# Minibinder variants against ribosomal silencing factor RsfS

The target is ribosomal silencing factor RsfS from Acidobacteriota.

Target sequence: MTGAVQAALSKKARDVVVLDLRKTGGFTDYFVIATGGNPRQIQAVADAVKETLKKDFGERPAVAEGVETSEWILLDYFNFVMHVFSPECRAFYALERLWGGAERHDFAEPA

Starting binder: SMRDILDEIERVTRESRTIPEAVRTRIYGYVKMLRHLYEKALERGGDPSVKRMVLANLRSFQRYIARSLADNPEQRRALGRLVREAIREIESN

Modelled complex:
């Protein structure tokens, strides 16, 4: 999932967060959550994650959904799930609140 | 109803003696996520985009059950049927 964070930051994703679900009973080990400011950026972030994980680790997502609207893209890699949201969808679904007991790590954009 | 199906999934999982603890924990995580997404779908009046994301998570769950309970065919079959019922419930509403 470190490669997913770097890929998202490389595409200027905002508010990149990792939630460690291992101690809170989640269905995966980690959520990686990122925000794109528009549909094109949301798609670009998701594409960068897919390419980085394929290129560097030989991994493809088991499930990939949400591409049609580019408001919420989900990439399921079994040991983590990547979520790329619009700002509005991120606030609406509030996955960070749902999993609020999880250890949280915030990642800043490169200066 | 979706809530009833999710409650039954939890009950089958809780009452099983053969499901490994790690798998049991992940099943509960899926149910927690699905309850949340279903309630969000109700807030949006069945918005197709929210409905699609509920289905995406149900299909992820379906794949997880098939893989993680390959050695527990009775539980795999029971939980698989319940997830298929949940998918049908969402698709019909």
């Amino acid at each position: 999932m470190t490669g997913a964070v770097q890929a998202a930051l490389s595409k200027k994703a905002r508010d990149v967060v990792v939630l460690d679900l291992r101690k809170t009973g989640g269905f995966t080990d980690y959520f990686v959550i990122a925000t794109g400011g528009n549909p094109r950026q949301i798609q670009a972030v998701a594409d960068a994650v897919k390419e980085t994980l394929k290129k560097d680790f030989g991994e493809r997502p088991a499930v990939a959904e949400g591409v049609e609207t580019s408001e919420w893209i989900l990439l399921d890699y079994f040991n983590f799930v990547m979520h790329v949201f619009s700002p509005e969808c991120r606030a609406f679904y509030a996955l960070e609140r749902l999993w609020g007991g999880a250890e949280r790590h915030d990642f800043a954009e490169p200066a | 109803s979706m809530r009833d199906i999710l409650d039954e999934i939890e009950r089958v999982t809780r009452e099983s003696r053969t499901i490994p603890e790690a798998v049991r924990t992940r099943i509960y995580g899926y149910v927690k996520m699905l309850r949340h997404l279903y309630e969000k779908a109700l807030e949006r009046g069945g918005d197709p985009s929210v409905k699609r994301m509920v289905l995406a998570n149900l299909r992820s769950f379906q794949r997880y059950i098939a893989r993680s309970l390959a050695d527990n065919p009775e539980q795999r079959r029971a939980l698989g049927r319940l997830v298929r019922e949940a998918i049908r419930e969402i698709e019909s509403n």

All structures and outcomes below are a model's predictions, plausible but untested by experiment.

1. Lys32Leu/Met33Ile changes two neighbours in binder helix 2. Lys32 rests against target Leu98 and Trp99 and hydrogen-bonds to the Leu98 backbone, while Met33 touches target Phe27, Trp72 and Leu95. The variant underperforms the start in silico and is dropped. It cannot be placed reliably on the target, so contacts offer no explanation.

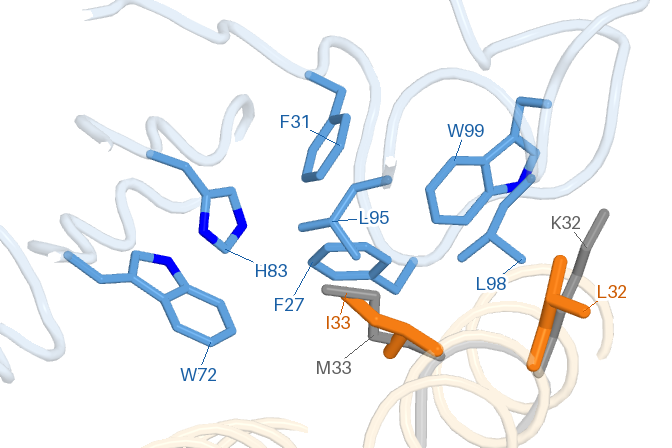
Lys32Leu/Met33Ile near target Phe27, Trp72, Leu98 and Trp99, with old side chains gray, new ones orange and target residues blue. These views use one predicted model apiece and draw its polar contacts as dashes; only those that persist from model to model count as bonds in the text.

2. Gly29Val/Tyr30Trp/Lys40Phe/Ser60Arg spans helices 2 and 3. Gly29 grazes the target's Gly25–Phe27 loop, and Tyr30 touches its Phe27. Lys40 lies against target Phe92 and Tyr93 and hydrogen-bonds to the Phe92 backbone, while Ser60 hydrogen-bonds to target Asp76. Predicted binding is far worse. No dependable pose emerges, and this variant cannot single out a cause.

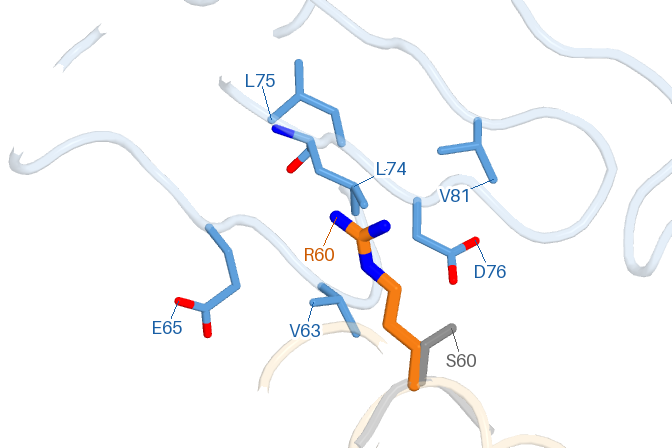
Ser60Arg near target Val63, Leu74 and Asp76, with the variant laid onto the earlier design's pose.

3. Lys32Ala/Lys40Asn shortens the helix 2 lysines that reach the backbones of target Leu98 and Phe92. This is expected to hurt, so the start stays. The binding mode is uncertain, though lost reach at either position may contribute.

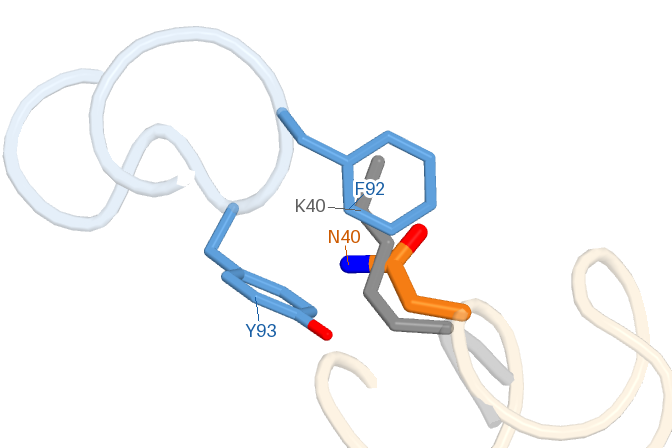
Lys40Asn beside target Phe92 and Tyr93.

4. Arg26Lys/Lys40Met replaces the helix 2 arginine that touches target Phe27 and forms a salt bridge with Asp29, along with the lysine on target Phe92 and Tyr93. Predicted binding is about the same, and neither change is kept. Lys26 preserves both contacts, and Met40 keeps the packing without the hydrogen bond. A long, flexible chain may matter more at position 40 than its charge.

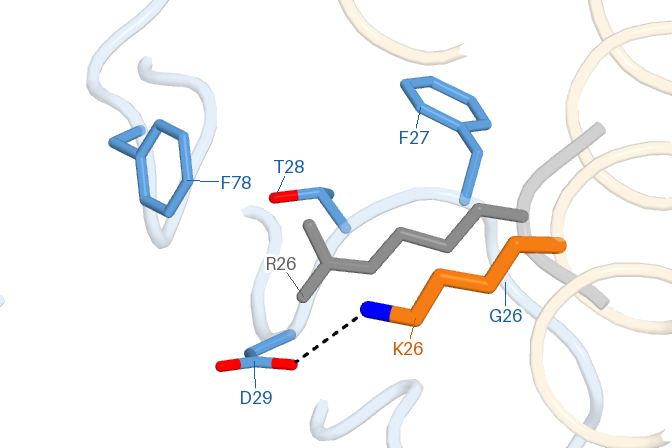
Arg26Lys beside target Phe27 and Asp29.

5. Lys32Arg/Leu37Lys alters the helix 2 lysine on target Leu98 and Trp99 and the leucine on target Trp72 and Tyr93. The variant is predicted to bind far worse than the start. Its placement is unresolved; burying a charge among aromatic rings could be costly, but Leu37Lys is not tested alone.

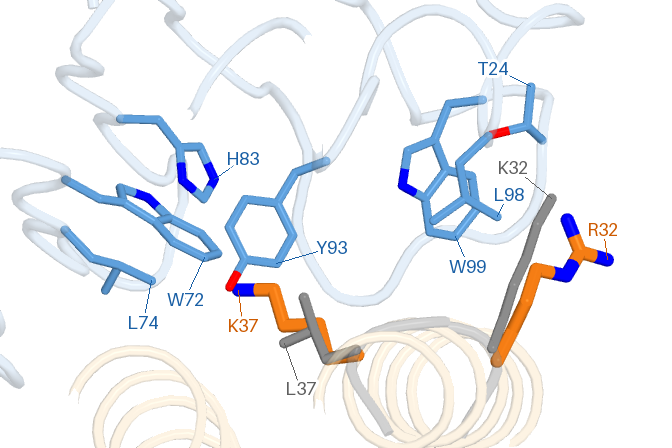
Lys32Arg/Leu37Lys near target Trp72, Tyr93, Leu98 and Trp99.

6. Arg26Phe/Leu37Met replaces the partner of target Asp29 and the leucine against target Trp72 and Tyr93. It underperforms the start in silico. Met37 keeps the leucine's partners, but the binder shifts and Phe26 meets target Leu21 and Phe31. New salt bridges from helix 3 apparently fail to offset lost contacts with the target's Gly25–Asp29 loop.

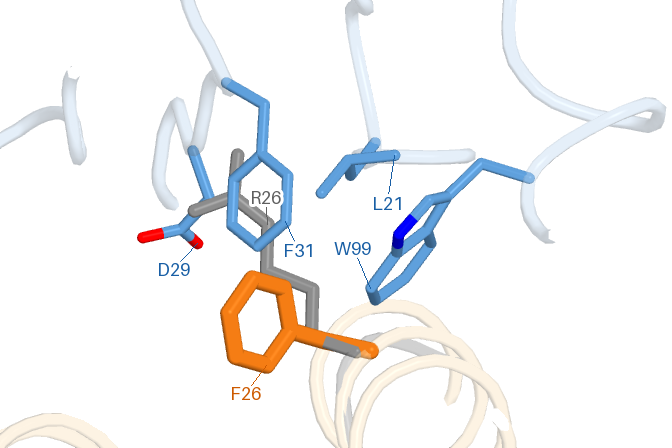
Arg26Phe near target Leu21, Asp29 and Phe31, with the old binder laid onto the new pose.

7. Arg44Lys/Ser60Arg changes a loop arginine touching target Phe92 and the helix 3 serine bonded to target Asp76. The variant is predicted to bind better and becomes the best design so far. Lys44 still touches Phe92, while Arg60 forms a salt bridge with Asp76 and lies along target Phe27, Val63 and Leu74. Arginine's reach and charge plausibly suit this acid amid hydrophobic residues, although the two changes are not separated.

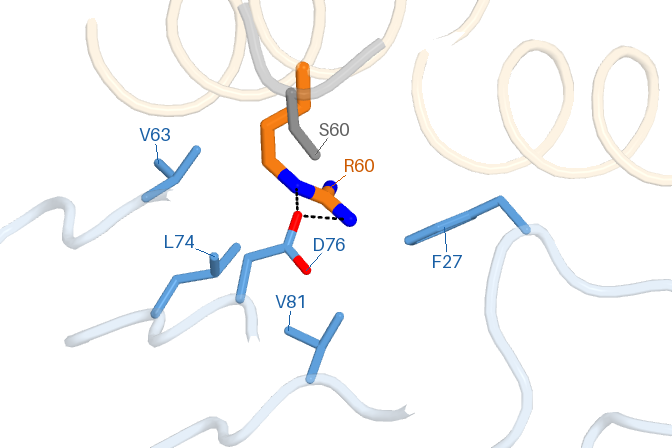
Ser60Arg among target Phe27, Val63, Leu74 and Asp76.

8. Thr25Gln/Lys40Val alters helix 2 where Thr25 meets target Gly25 and Lys40 meets target Phe92 and Tyr93. The pair is expected to hurt and is discarded. Gln25 only brushes Gly25, and Val40 retains the packing but not the backbone bond. Since Met40 also lacks that bond, valine's short, branched shape or the looser contact at position 25 seems a likelier cause.

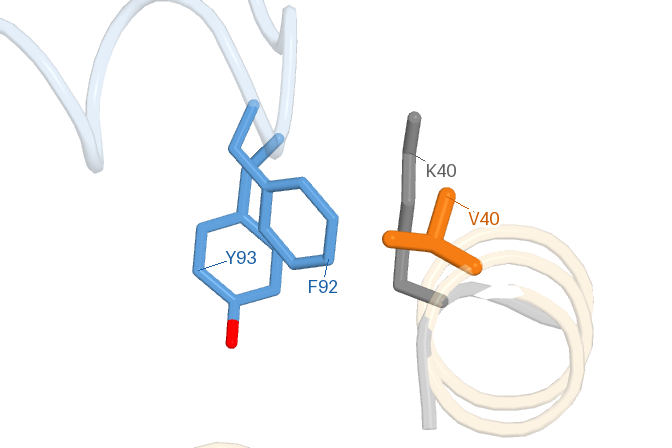
Lys40Val beside target Phe92 and Tyr93.

9. Lys40Phe alone replaces the lysine on target Phe92 and Tyr93. In silico it underperforms the best design so far by a wide margin. There is no trustworthy pose, but a rigid ring may not fit where a flexible chain does. This change could also account for much of variant 2's result.

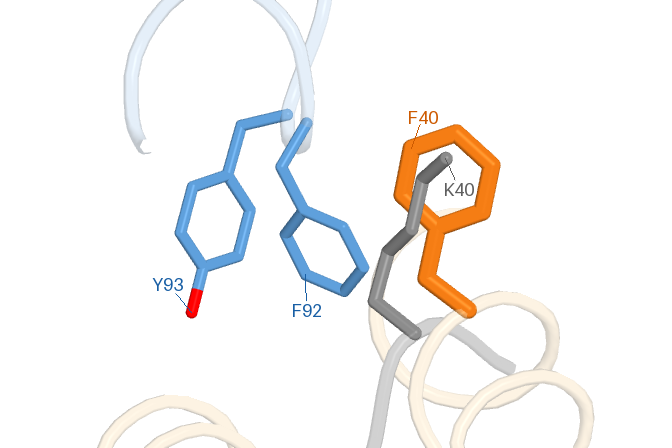
Lys40Phe beside target Phe92 and Tyr93.

10. Tyr30His/Ser49Gly changes the helix 2 tyrosine on target Phe27 and a loop serine that skims target Glu71. Predicted binding improves, and both changes are carried forward. His30 stays on Phe27, and Gly49 makes no lasting contact. Binder Arg26 gains hydrogen bonds to the backbones of target Gly26 and Thr28, and binder Glu43 reaches target Phe92, though some packing is lost elsewhere. A smaller ring or a more flexible loop may let the binder settle differently.

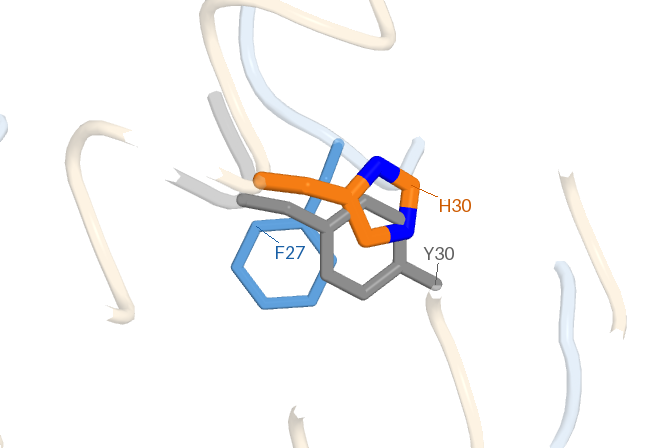
Tyr30His beside target Phe27.

11. Lys44Arg/Ala56Gly restores the loop arginine by target Phe92 and removes a helix 3 methyl group resting on target Glu65. The variant is predicted to bind worse and is set aside. Arg44 keeps its contact, but Gly56 hardly reaches Glu65. Binder Met53, Arg60 and Arg63 also lose contacts, suggesting that glycine may loosen helix 3.

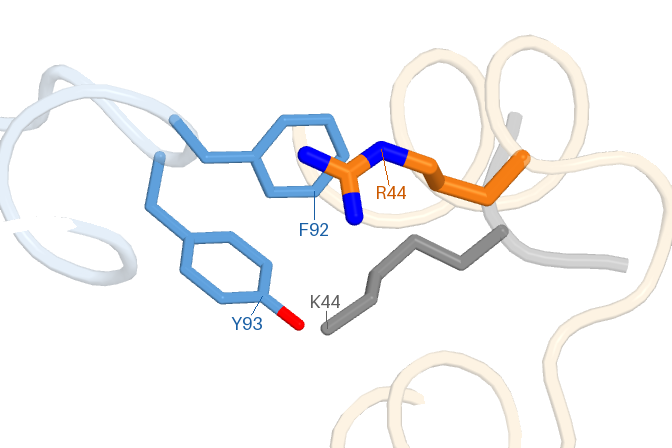
Lys44Arg near target Phe92 and Tyr93.

12. Gly29Leu/Arg60Met replaces the glycine facing the target's Gly25–Phe27 loop and the arginine now bonded to target Thr28, Asp76 and the Phe78 backbone. These changes are expected to hurt greatly and are not kept. Leu29 presses on target Gly25, Gly26 and Trp99, while Met60 offers packing without polar bonds. Crowding at the loop, the lost bonds or both could be responsible.

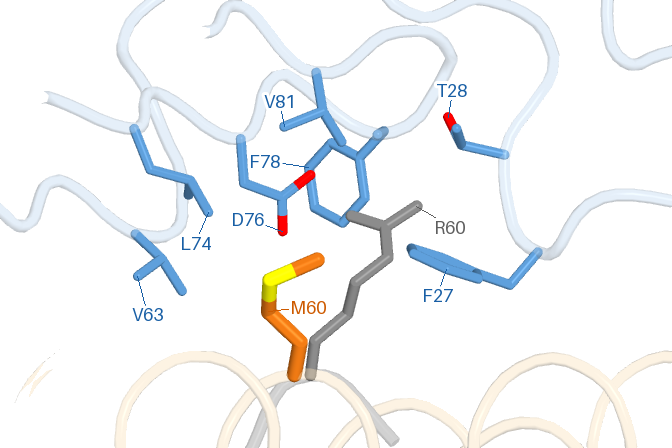
Arg60Met among target Phe27, Thr28, Asp76 and Phe78.

13. Arg26Glu/Arg63Asn changes the arginines in helices 2 and 3 that pair with target Asp29 and Asp76, respectively. The variant underperforms in silico and is dropped. Glu26 scarcely meets the target loop, and Asn63 has no stable partner. Both salt bridges disappear, and the glutamate is probably repelled by Asp29.

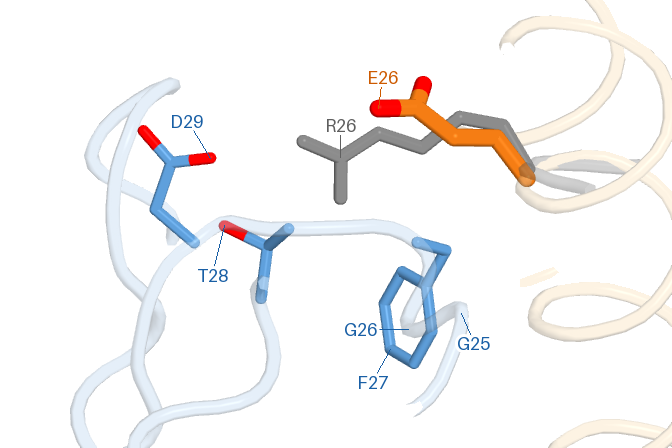
Arg26Glu beside the target loop from Gly25 to Asp29.

14. Asn57Tyr enlarges a helix 3 residue that only grazes target Phe27 and Leu74. It outperforms the best design so far in silico and is kept. Tyr57 packs against both and against target His83, to which it also hydrogen-bonds. The ring likely fills an underused space while offering the histidine a polar partner.

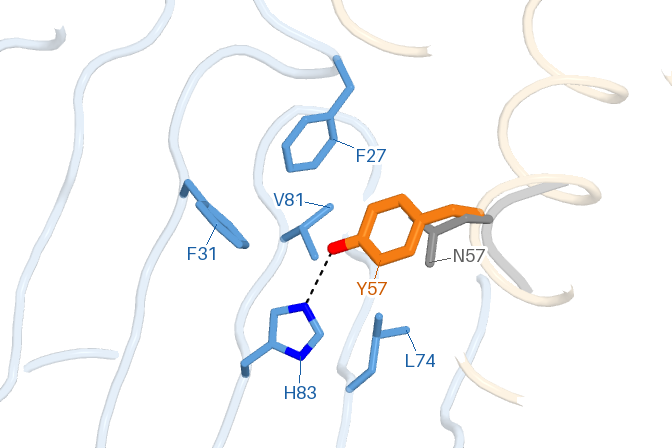
Asn57Tyr among target Phe27, Leu74 and His83.

15. Ser1Gly/Asp47Glu/Gln75Met/Gly80Ser changes the binder's first residue, a loop residue and two in helix 4, none in steady contact with the target. The set is expected to help, and all four are retained. Only Glu47 engages, hydrogen-bonding to target Trp72 and Tyr93 and lying against Cys89, Phe92 and Tyr93. Its extra methylene may supply the needed reach, although the other changes could contribute.

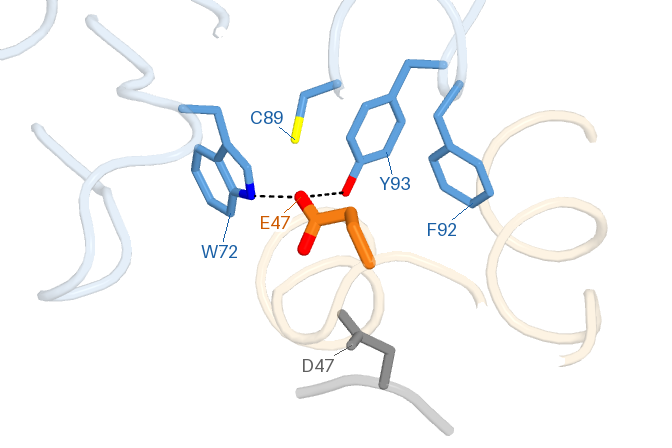
Asp47Glu near target Trp72, Cys89, Phe92 and Tyr93, with the old binder laid onto the new pose.

16. Glu47Phe replaces the loop glutamate bonded to target Trp72 and Tyr93. Predicted binding worsens, so the glutamate stays. Phe47 still touches target Cys89, Phe92 and Tyr93 but forms neither hydrogen bond, suggesting that this aromatic patch rewards a polar acceptor over extra hydrophobic bulk.

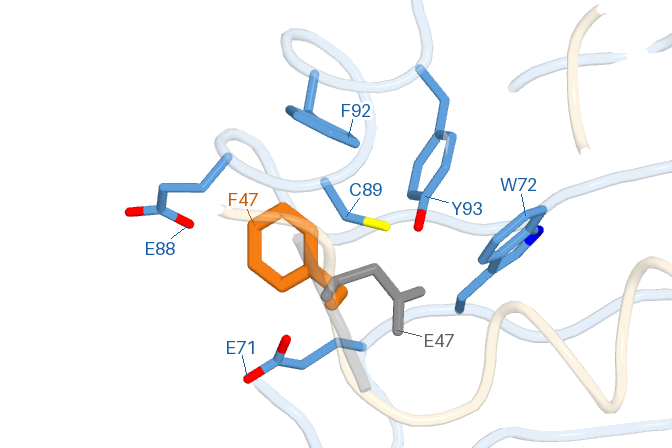
Glu47Phe near target Trp72, Cys89, Phe92 and Tyr93.

The best design overall is variant 15, predicted to bind far better than the start through a confidently modelled interface. It carries Ser1Gly/Tyr30His/Arg44Lys/Asp47Glu/Ser49Gly/Asn57Tyr/Ser60Arg/Gln75Met/Gly80Ser.

Final binder: GMRDILDEIERVTRESRTIPEAVRTRIYGHVKMLRHLYEKALEKGGEPGVKRMVLAYLRRFQRYIARSLADNPEMRRALSRLVREAIREIESN

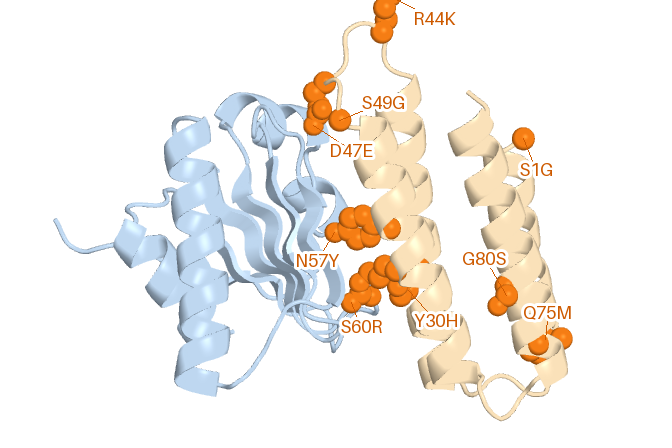
The final complex, with the target pale blue, the binder pale orange and side chains that differ from the start as orange spheres.

The predictions favor positive side chains facing the target's aspartates: arginine or lysine at binder position 26 for Asp29, and arginines at 60 and 63 for Asp76. They also favor residues that both pack and hydrogen-bond, namely tyrosine at 57 against target His83 and glutamate at 47 against target Trp72 and Tyr93. Binder Lys32, Met33, Leu37 and Met53 cover the target's hydrophobic surface, histidine suits position 30 beside target Phe27, and position 40 appears to need a long, flexible chain such as lysine or methionine.

The clearest things to avoid are phenylalanines at binder positions 40 and 47. With less certainty, because these changes come in combinations, the predictions also disfavor bulk at 29, a charge at 37, glycine at 56 and loss of the positive charge at 26, 60 or 63.